Scientist: The target is a bacterial calcium/calmodulin-dependent protein kinase II association-domain protein.

Its sequence is: MKKTFIALALFSVAAGAQASDTSCQSVTENEITSLFQQWNKGLKAKDPELMADFYAEDAVLLPTLSNEMRTNHAEIADYFSYFLKKGPQGEINERVVVLGCNKATDTGIYTFSFADGSKAQARYTYVYRFADNKWLISHHHSSVMPE

The starting antibody Fv, numbered sequentially along each chain, is: VH: QVQLQESGPGLVAPSQSLSITCTVSGFSLSGYNVNWVRQPPGKGLEWLGMIRRRYAPKYNSALKSRLSISKDNSKSQVFLKMNSLHTDDTARYYCARDFAIALDYWGQGTTVTVSS VL: DIVLTQSPASLSASVGETVTITCRASGNIDDLLAWYQQKQGKSPQLLVYYNDDLEDGVPSRFSGSGSGTQYSLKINSLQPDDFGSYYCQHQDKPTTFGGGTKLEIK

Colleague: Every structure and effect described here is a computed prediction, unverified by measurement.

Scientist: The first trial changes H:glycine 31 to serine, in the heavy chain's CDR-H1. Should it bind worse than the starting design?

Colleague: Yes, it is predicted to bind worse. Neither version settles into a reliable pose, so contacts cannot explain the decline. The starting design remains the incumbent.

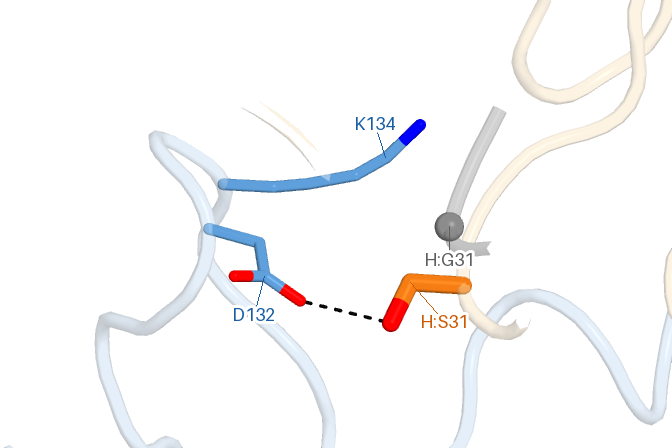
H:glycine 31 to serine near target Asp132 and Lys134, with the old side chain gray, the new one orange and target residues blue. Only one of the repeated predictions is pictured each time, with dashes for its possible hydrogen bonds; the text follows the consensus of the predictions, so the two can differ.

Scientist: If we change H:phenylalanine 27 to arginine, should we expect improvement?

Colleague: No, expect a decline. This trades an aromatic ring in CDR-H1 for a flexible, charged side chain, but the placement on the target is again too uncertain to give a reason.

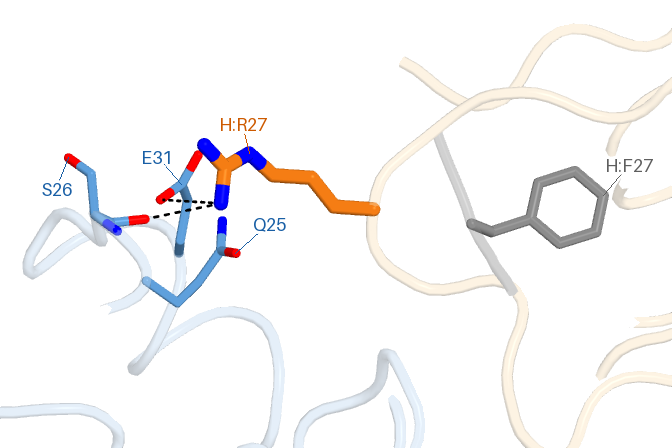
H:phenylalanine 27 to arginine near target Gln25, Ser26 and Glu31, with the old binder laid onto the new pose.

Scientist: How would you describe the impact of H:isoleucine 101 to phenylalanine with L:aspartate 53 to valine?

Colleague: Strongly positive, most likely, and a credible pose appears. In CDR-H3, H:Phe101 rests against the target's Asp47 and Leu50, while L:Val53, in the light chain's CDR-L2, lies against the target's Gln38. A broad ring plausibly suits the leucine, and valine can cover a surface without burying a charge. Neither edit can be credited alone, and both enter the incumbent.

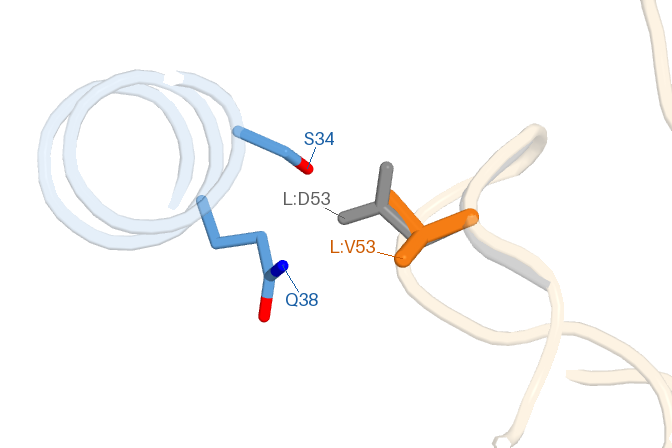
L:aspartate 53 to valine, with target Ser34 and Gln38 and the old binder laid onto the new pose.

Scientist: What would you expect L:lysine 93 to threonine to do to binding?

Colleague: Probably weaken it greatly. H:Phe101 and L:Val53 are still there, yet the pose becomes unreliable. L:Lys93 in CDR-L3 forms a salt bridge with the target's Glu49, which short, neutral threonine cannot make. That may matter in this design, though it need not be the whole cause.

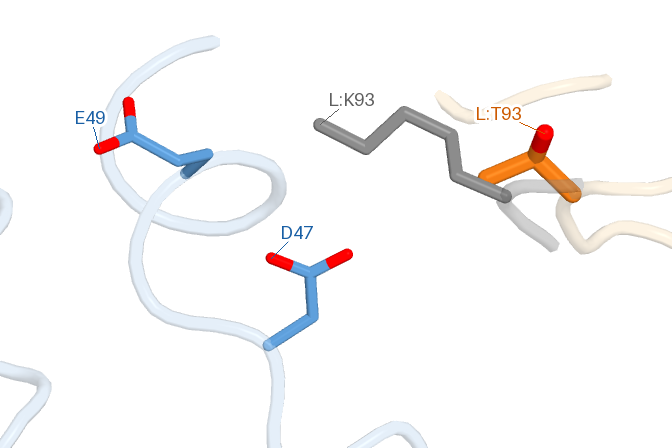
L:lysine 93 to threonine, with target Asp47 and Glu49.

Scientist: Is H:phenylalanine 27 to valine with H:phenylalanine 99 to methionine worth it?

Colleague: Probably not; binding is predicted to fall sharply. H:Phe27 lies against the target's Asp132, and H:Phe99 in CDR-H3 against its Lys134 and Leu136. With both rings gone, no dependable pose remains. The replacements are still hydrophobic, so shape may matter at one or both sites.

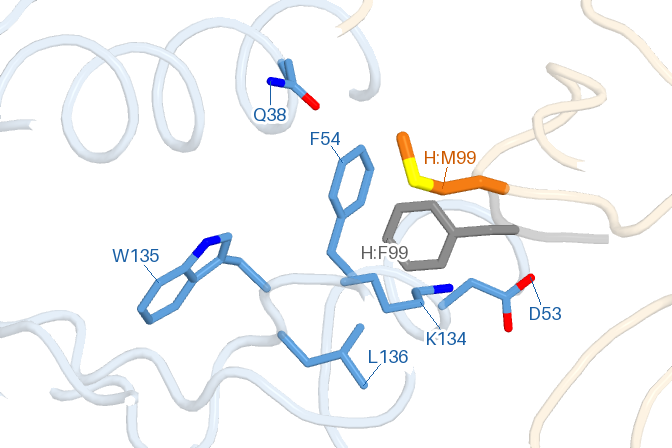
H:phenylalanine 99 to methionine, with target residues including Phe54, Lys134 and Leu136.

Scientist: If the incumbent acquires H:tyrosine 105 to arginine and L:aspartate 30 to isoleucine, which way does binding move?

Colleague: Far downward, most likely. H:Tyr105 in CDR-H3 both touches and hydrogen-bonds to the target's Asn133, and L:Asp30 in CDR-L1 sits against the target's Lys44. The variant has no trustworthy pose. Losing the tyrosine's fit or the acid beside a lysine could each contribute.

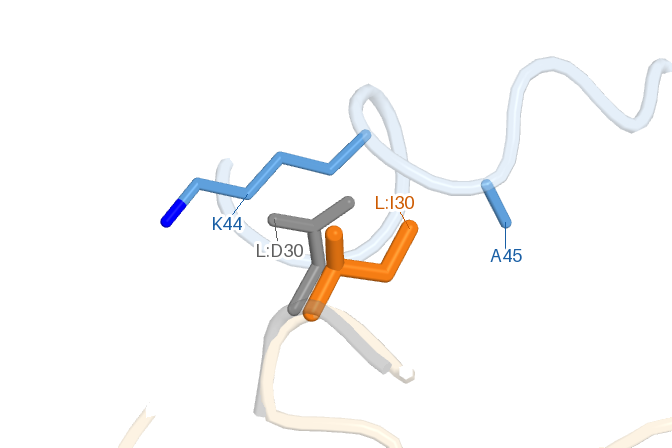
L:aspartate 30 to isoleucine, with target Lys44 and Ala45.

Scientist: Should H:arginine 54 to serine bind worse than the incumbent?

Colleague: No, it is predicted to bind far better. H:Arg54 in CDR-H2 has a salt bridge with the target's Glu57, whereas serine hydrogen-bonds to the target's Glu49. Elsewhere, H:Asn33 gains a hydrogen bond to target Asp53, H:Arg52 gains a salt bridge with target Asp47, and L:Asp92 no longer crowds that same acid. H:Tyr55 and L:Lys93 lose their contacts with Glu49.

My inference is that the smaller side chain lets the loop settle better against this acidic patch, outweighing the lost bridges. H:Ser54 is carried forward.

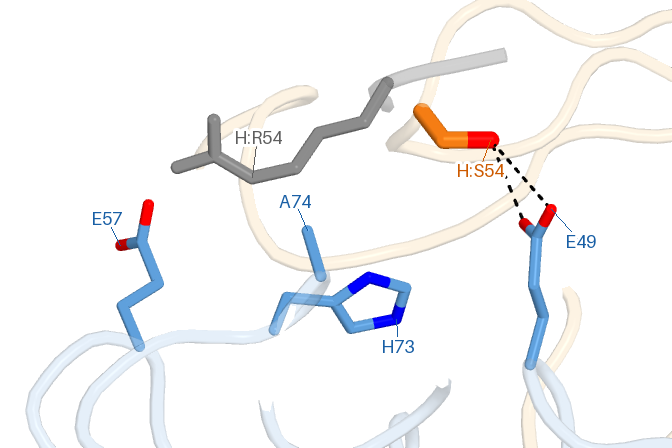
H:arginine 54 to serine, with target Glu49, Glu57, His73 and Ala74.

Scientist: Should we expect improvement from H:tyrosine 32 to tryptophan with H:phenylalanine 99 to glutamate?

Colleague: No, expect a steep decline. H:Tyr32 in CDR-H1 touches and hydrogen-bonds to the target's Asp132; tryptophan bonds to that residue's backbone and leans on target Lys134. H:Phe99 now covers the target's Phe54, Lys134 and Leu136, but glutamate only grazes the lysine.

The pose shifts, making new backbone hydrogen bonds but losing the contacts of H:Phe27 and H:Ser30 and bringing H:Arg53 near the like-charged Lys134. An acid probably suits this largely nonpolar patch poorly, though tryptophan may share the blame.

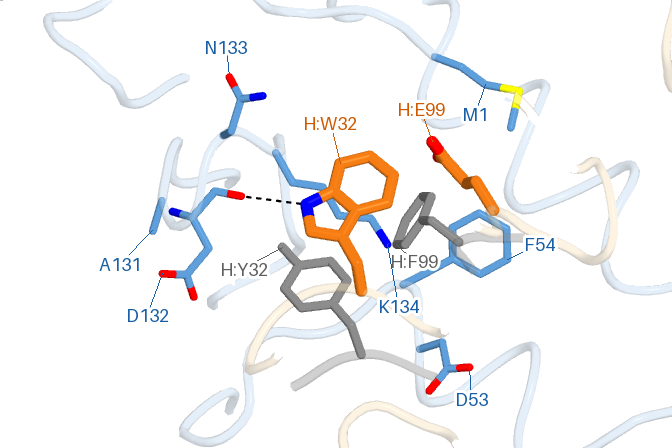
H:tyrosine 32 to tryptophan and H:phenylalanine 99 to glutamate, with target residues including Phe54, Asp132 and Lys134.

Scientist: What is the impact of H:arginine 97 to leucine with L:aspartate 31 to glutamate?

Colleague: Strongly negative, most likely. H:Arg97 in CDR-H3 hydrogen-bonds to the backbone of target Asp132, which a leucine side chain cannot do. L:Asp31 in CDR-L1 only brushes target Lys41, and neither replacement keeps a stable contact. The binder shifts, losing hydrogen bonds from H:Ser30 and H:Ser54 and the salt bridge from L:Glu55 to target Lys134. The arginine may help hold the pose, but its effect is not isolated.

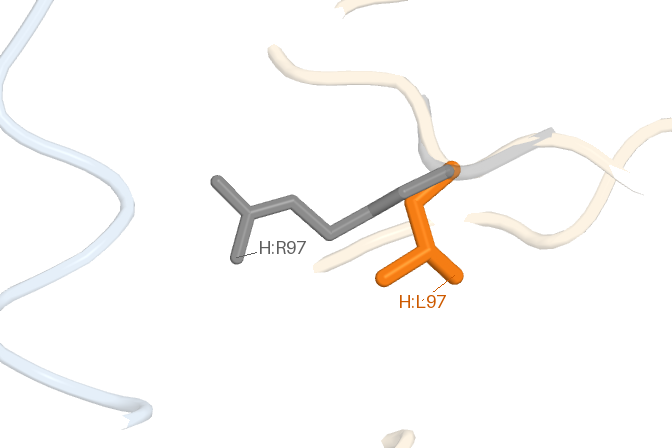
H:arginine 97 to leucine, with the old binder laid onto the new pose and no target residue close enough to draw.

Scientist: What would H:alanine 56 to threonine with L:aspartate 92 to alanine do to binding?

Colleague: Probably strengthen it. H:Thr56 in CDR-H2 just reaches the target's Glu49, where alanine has no lasting contact. Position L:92 in CDR-L3 has none before or after. Removing a negative charge near an acidic surface could help, but the contacts explain little here. Both edits join the incumbent.

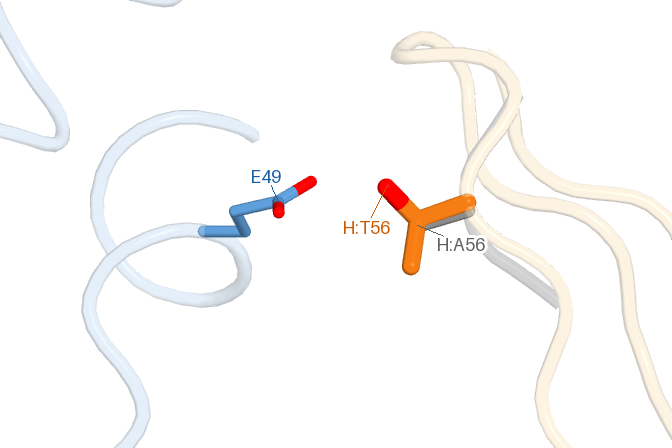
H:alanine 56 to threonine, with target Glu49.

Scientist: Is H:phenylalanine 99 to arginine with L:lysine 93 to threonine worth it?

Colleague: Probably not; a large loss of binding is predicted. H:Arg99 keeps none of the ring's contacts with target Phe54, Lys134 and Leu136. L:Lys93, now bridging to target Asp47, becomes a threonine that hardly reaches it. Hydrogen bonds from H:Ser30 and H:Arg97 also disappear. Both edits remove contacts, so either could be responsible.

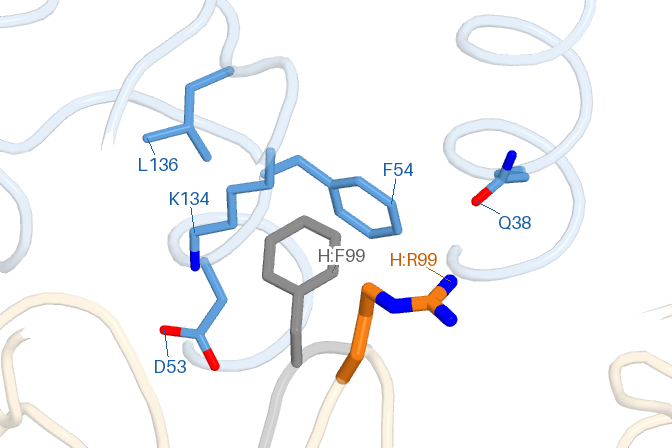
H:phenylalanine 99 to arginine, with target residues including Phe54, Lys134 and Leu136.

Scientist: If the incumbent acquires L:lysine 93 to aspartate, which way does binding move?

Colleague: Probably nowhere; it is predicted to stay about level. The salt bridge with target Asp47 becomes a close pairing of like charges, and H:Asp98 approaches target Asp53. H:Ala100 gains contact with target Leu50, while H:Phe101 loses Asp47 and L:Tyr49 loses its hydrogen bond to target Gln38.

These contacts do not explain the tolerance. The bridge seems dispensable in this design, so charge alone is an unsafe explanation for the threonine results. The incumbent keeps lysine.

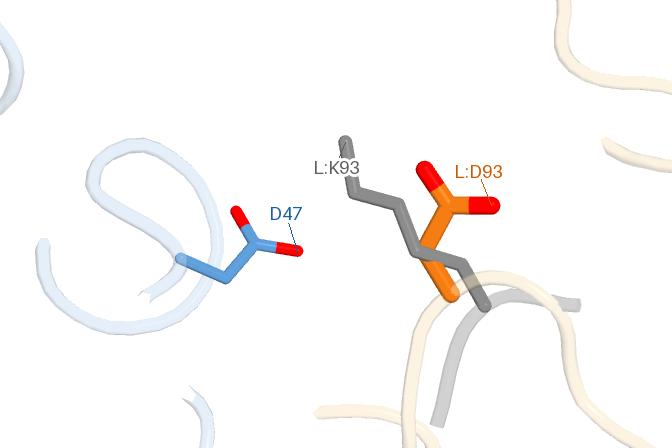
L:lysine 93 to aspartate, with target Asp47.

Scientist: Should H:glycine 31 to threonine with H:phenylalanine 99 to arginine bind worse than the incumbent?

Colleague: Yes, far worse by prediction. H:Gly31 only skims target Glu57, while threonine touches and hydrogen-bonds to target Asp132. H:Arg99 leaves the phenylalanine's patch and merely grazes target Gln38. In the shifted pose, H:Ser28 and H:Tyr32 gain hydrogen bonds around target Asp132 and Asn133, but H:Ser30 and H:Arg97 lose theirs. The new polar contacts apparently cannot make up for what is lost.

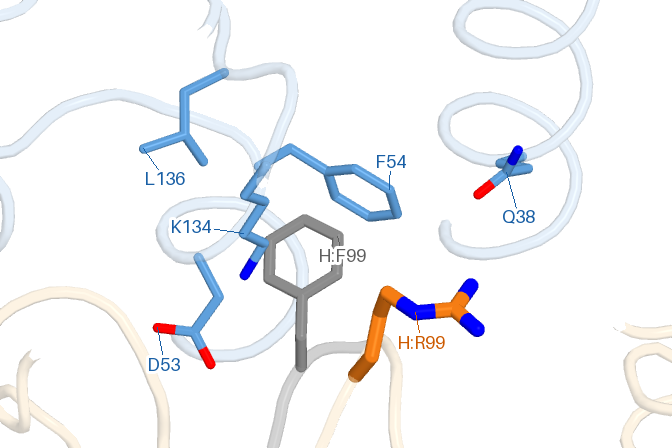
H:phenylalanine 99 to arginine, with target residues including Gln38, Phe54 and Leu136.

Scientist: Should we expect improvement from H:tyrosine 55 to glycine with H:phenylalanine 99 to arginine?

Colleague: No, expect a decline. Neither residue at H:55 in CDR-H2 has a lasting target contact. This time H:Arg99 does lie against target Phe54, Lys134 and Leu136, as well as Asp53, but it brings a positive charge close to the lysine. H:Arg53 trades its salt bridge with target Asp53 for a hydrogen bond to target His73, among other rearrangements. Arginine seems an imperfect substitute even when it occupies the patch, although glycine could also be unsettling its own loop.

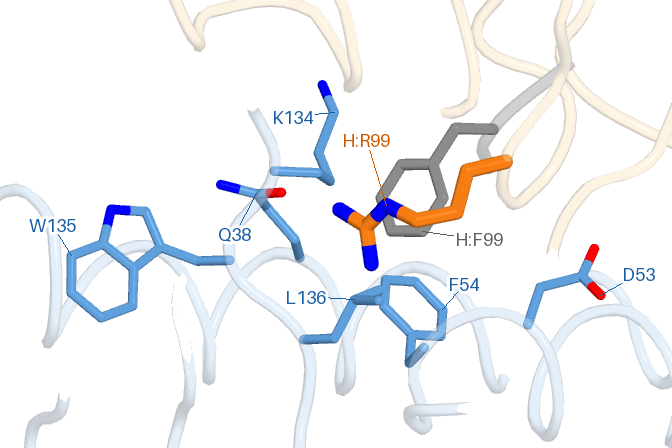
H:phenylalanine 99 to arginine, with target residues including Asp53, Phe54, Lys134 and Leu136.

Scientist: How would you describe the impact of H:phenylalanine 99 to arginine with H:leucine 103 to methionine?

Colleague: Strongly negative, most likely. H:Leu103 in CDR-H3 has no stable target contact, whereas H:Phe99 touches the target's Phe54, Lys134 and Leu136. The variant cannot be placed reliably. Losing the ring is the more obvious suspect, but methionine could alter the loop's support.

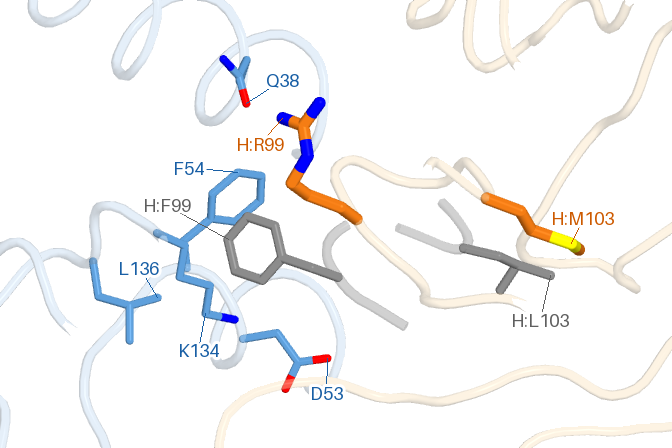
H:phenylalanine 99 to arginine and H:leucine 103 to methionine, with target residues including Phe54, Lys134 and Leu136.

Scientist: What would L:valine 53 to serine with L:glutamate 55 to aspartate do to binding?

Colleague: Probably weaken it. In CDR-L2, serine gives up valine's contact with target Gln38 and only brushes target Lys41. L:Asp55 keeps glutamate's charge but loses its salt bridge with target Lys134, plausibly because it is one carbon shorter. Either loss could account for the decline.

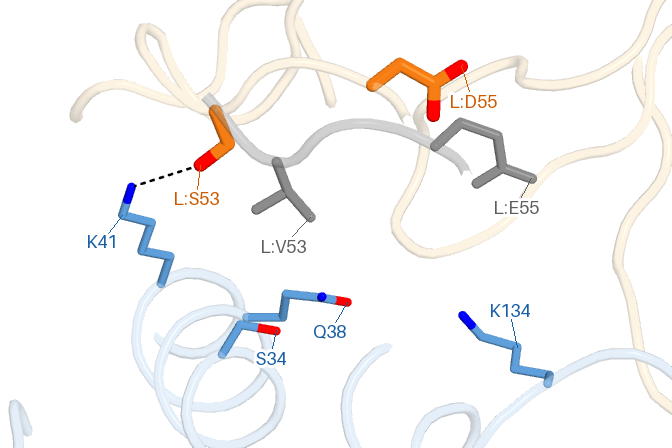
L:valine 53 to serine and L:glutamate 55 to aspartate, with target Ser34, Gln38, Lys41 and Lys134.

Scientist: Is L:aspartate 30 to tyrosine with L:leucine 32 to phenylalanine worth it?

Colleague: Probably not; binding is predicted to drop sharply. In CDR-L1, L:Asp30 rests against target Lys44, and L:Leu32 against target Lys44 and Ala45. With two rings there, no convincing pose emerges. They may crowd the target's helix, and the lysine also loses an acidic neighbor.

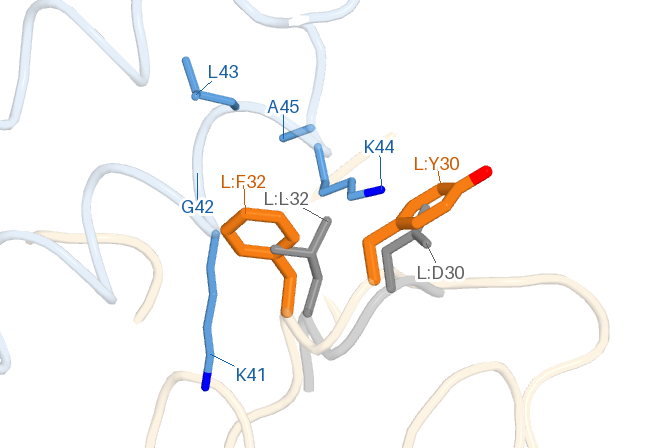
L:aspartate 30 to tyrosine and L:leucine 32 to phenylalanine near target Lys41, Lys44 and Ala45, with the variant laid onto the earlier design's pose.

Scientist: Which design comes out best overall?

Colleague: The one carrying H:Ser54, H:Thr56, H:Phe101, L:Val53 and L:Ala92. It is predicted to bind far better than the start, with a confidently modelled interface.

Its sequence is: VH: QVQLQESGPGLVAPSQSLSITCTVSGFSLSGYNVNWVRQPPGKGLEWLGMIRRSYTPKYNSALKSRLSISKDNSKSQVFLKMNSLHTDDTARYYCARDFAFALDYWGQGTTVTVSS VL: DIVLTQSPASLSASVGETVTITCRASGNIDDLLAWYQQKQGKSPQLLVYYNDVLEDGVPSRFSGSGSGTQYSLKINSLQPDDFGSYYCQHQAKPTTFGGGTKLEIK

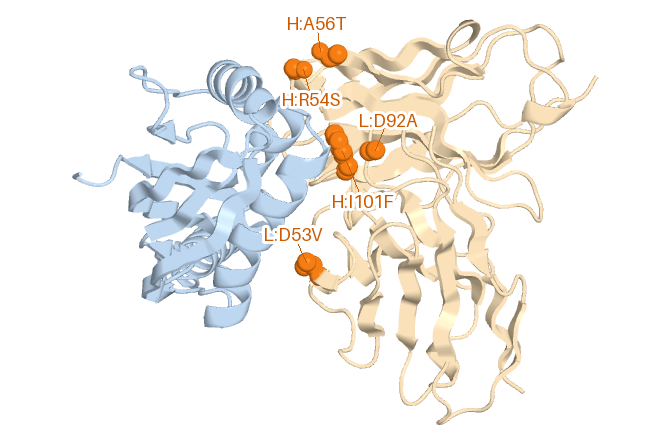
The whole final complex, with the target pale blue, the binder pale orange and side chains that differ from the start as orange spheres.

Scientist: What does this target want from a binder?

Colleague: The predictions favor aromatic rings on its nonpolar patches: H:Phe99 on the target's Phe54, Lys134 and Leu136, and H:Phe101 on its Leu50 and Asp47. Every variant replacing H:Phe99 fares worse, though always with a second edit.

The target's acidic patch is met by H:Arg52 at Asp47 and by H:Arg53 and H:Asn33 at Asp53. Small, polar H:Ser54 at Glu49 is the clearest single gain. The target's Asp132 and Asn133 loop takes rings and hydrogen-bond donors from H:Phe27, H:Tyr32, H:Arg97 and H:Tyr105.

The target's Lys41 and Lys134 pair with acids that reach them: L:Asp52 at the first, and L:Glu55 and H:Asp104 at the second. L:Val53, L:Tyr49 and L:Tyr50 cover its Gln38, while compact L:Asp30 and L:Leu32 fit against its Lys44.

The predictions argue against charge at H:99, arginine at H:54, threonine at L:93, paired rings at L:30 and L:32, and shortening L:Val53 and L:Glu55 together. They favor a well-seated interface over any one salt bridge.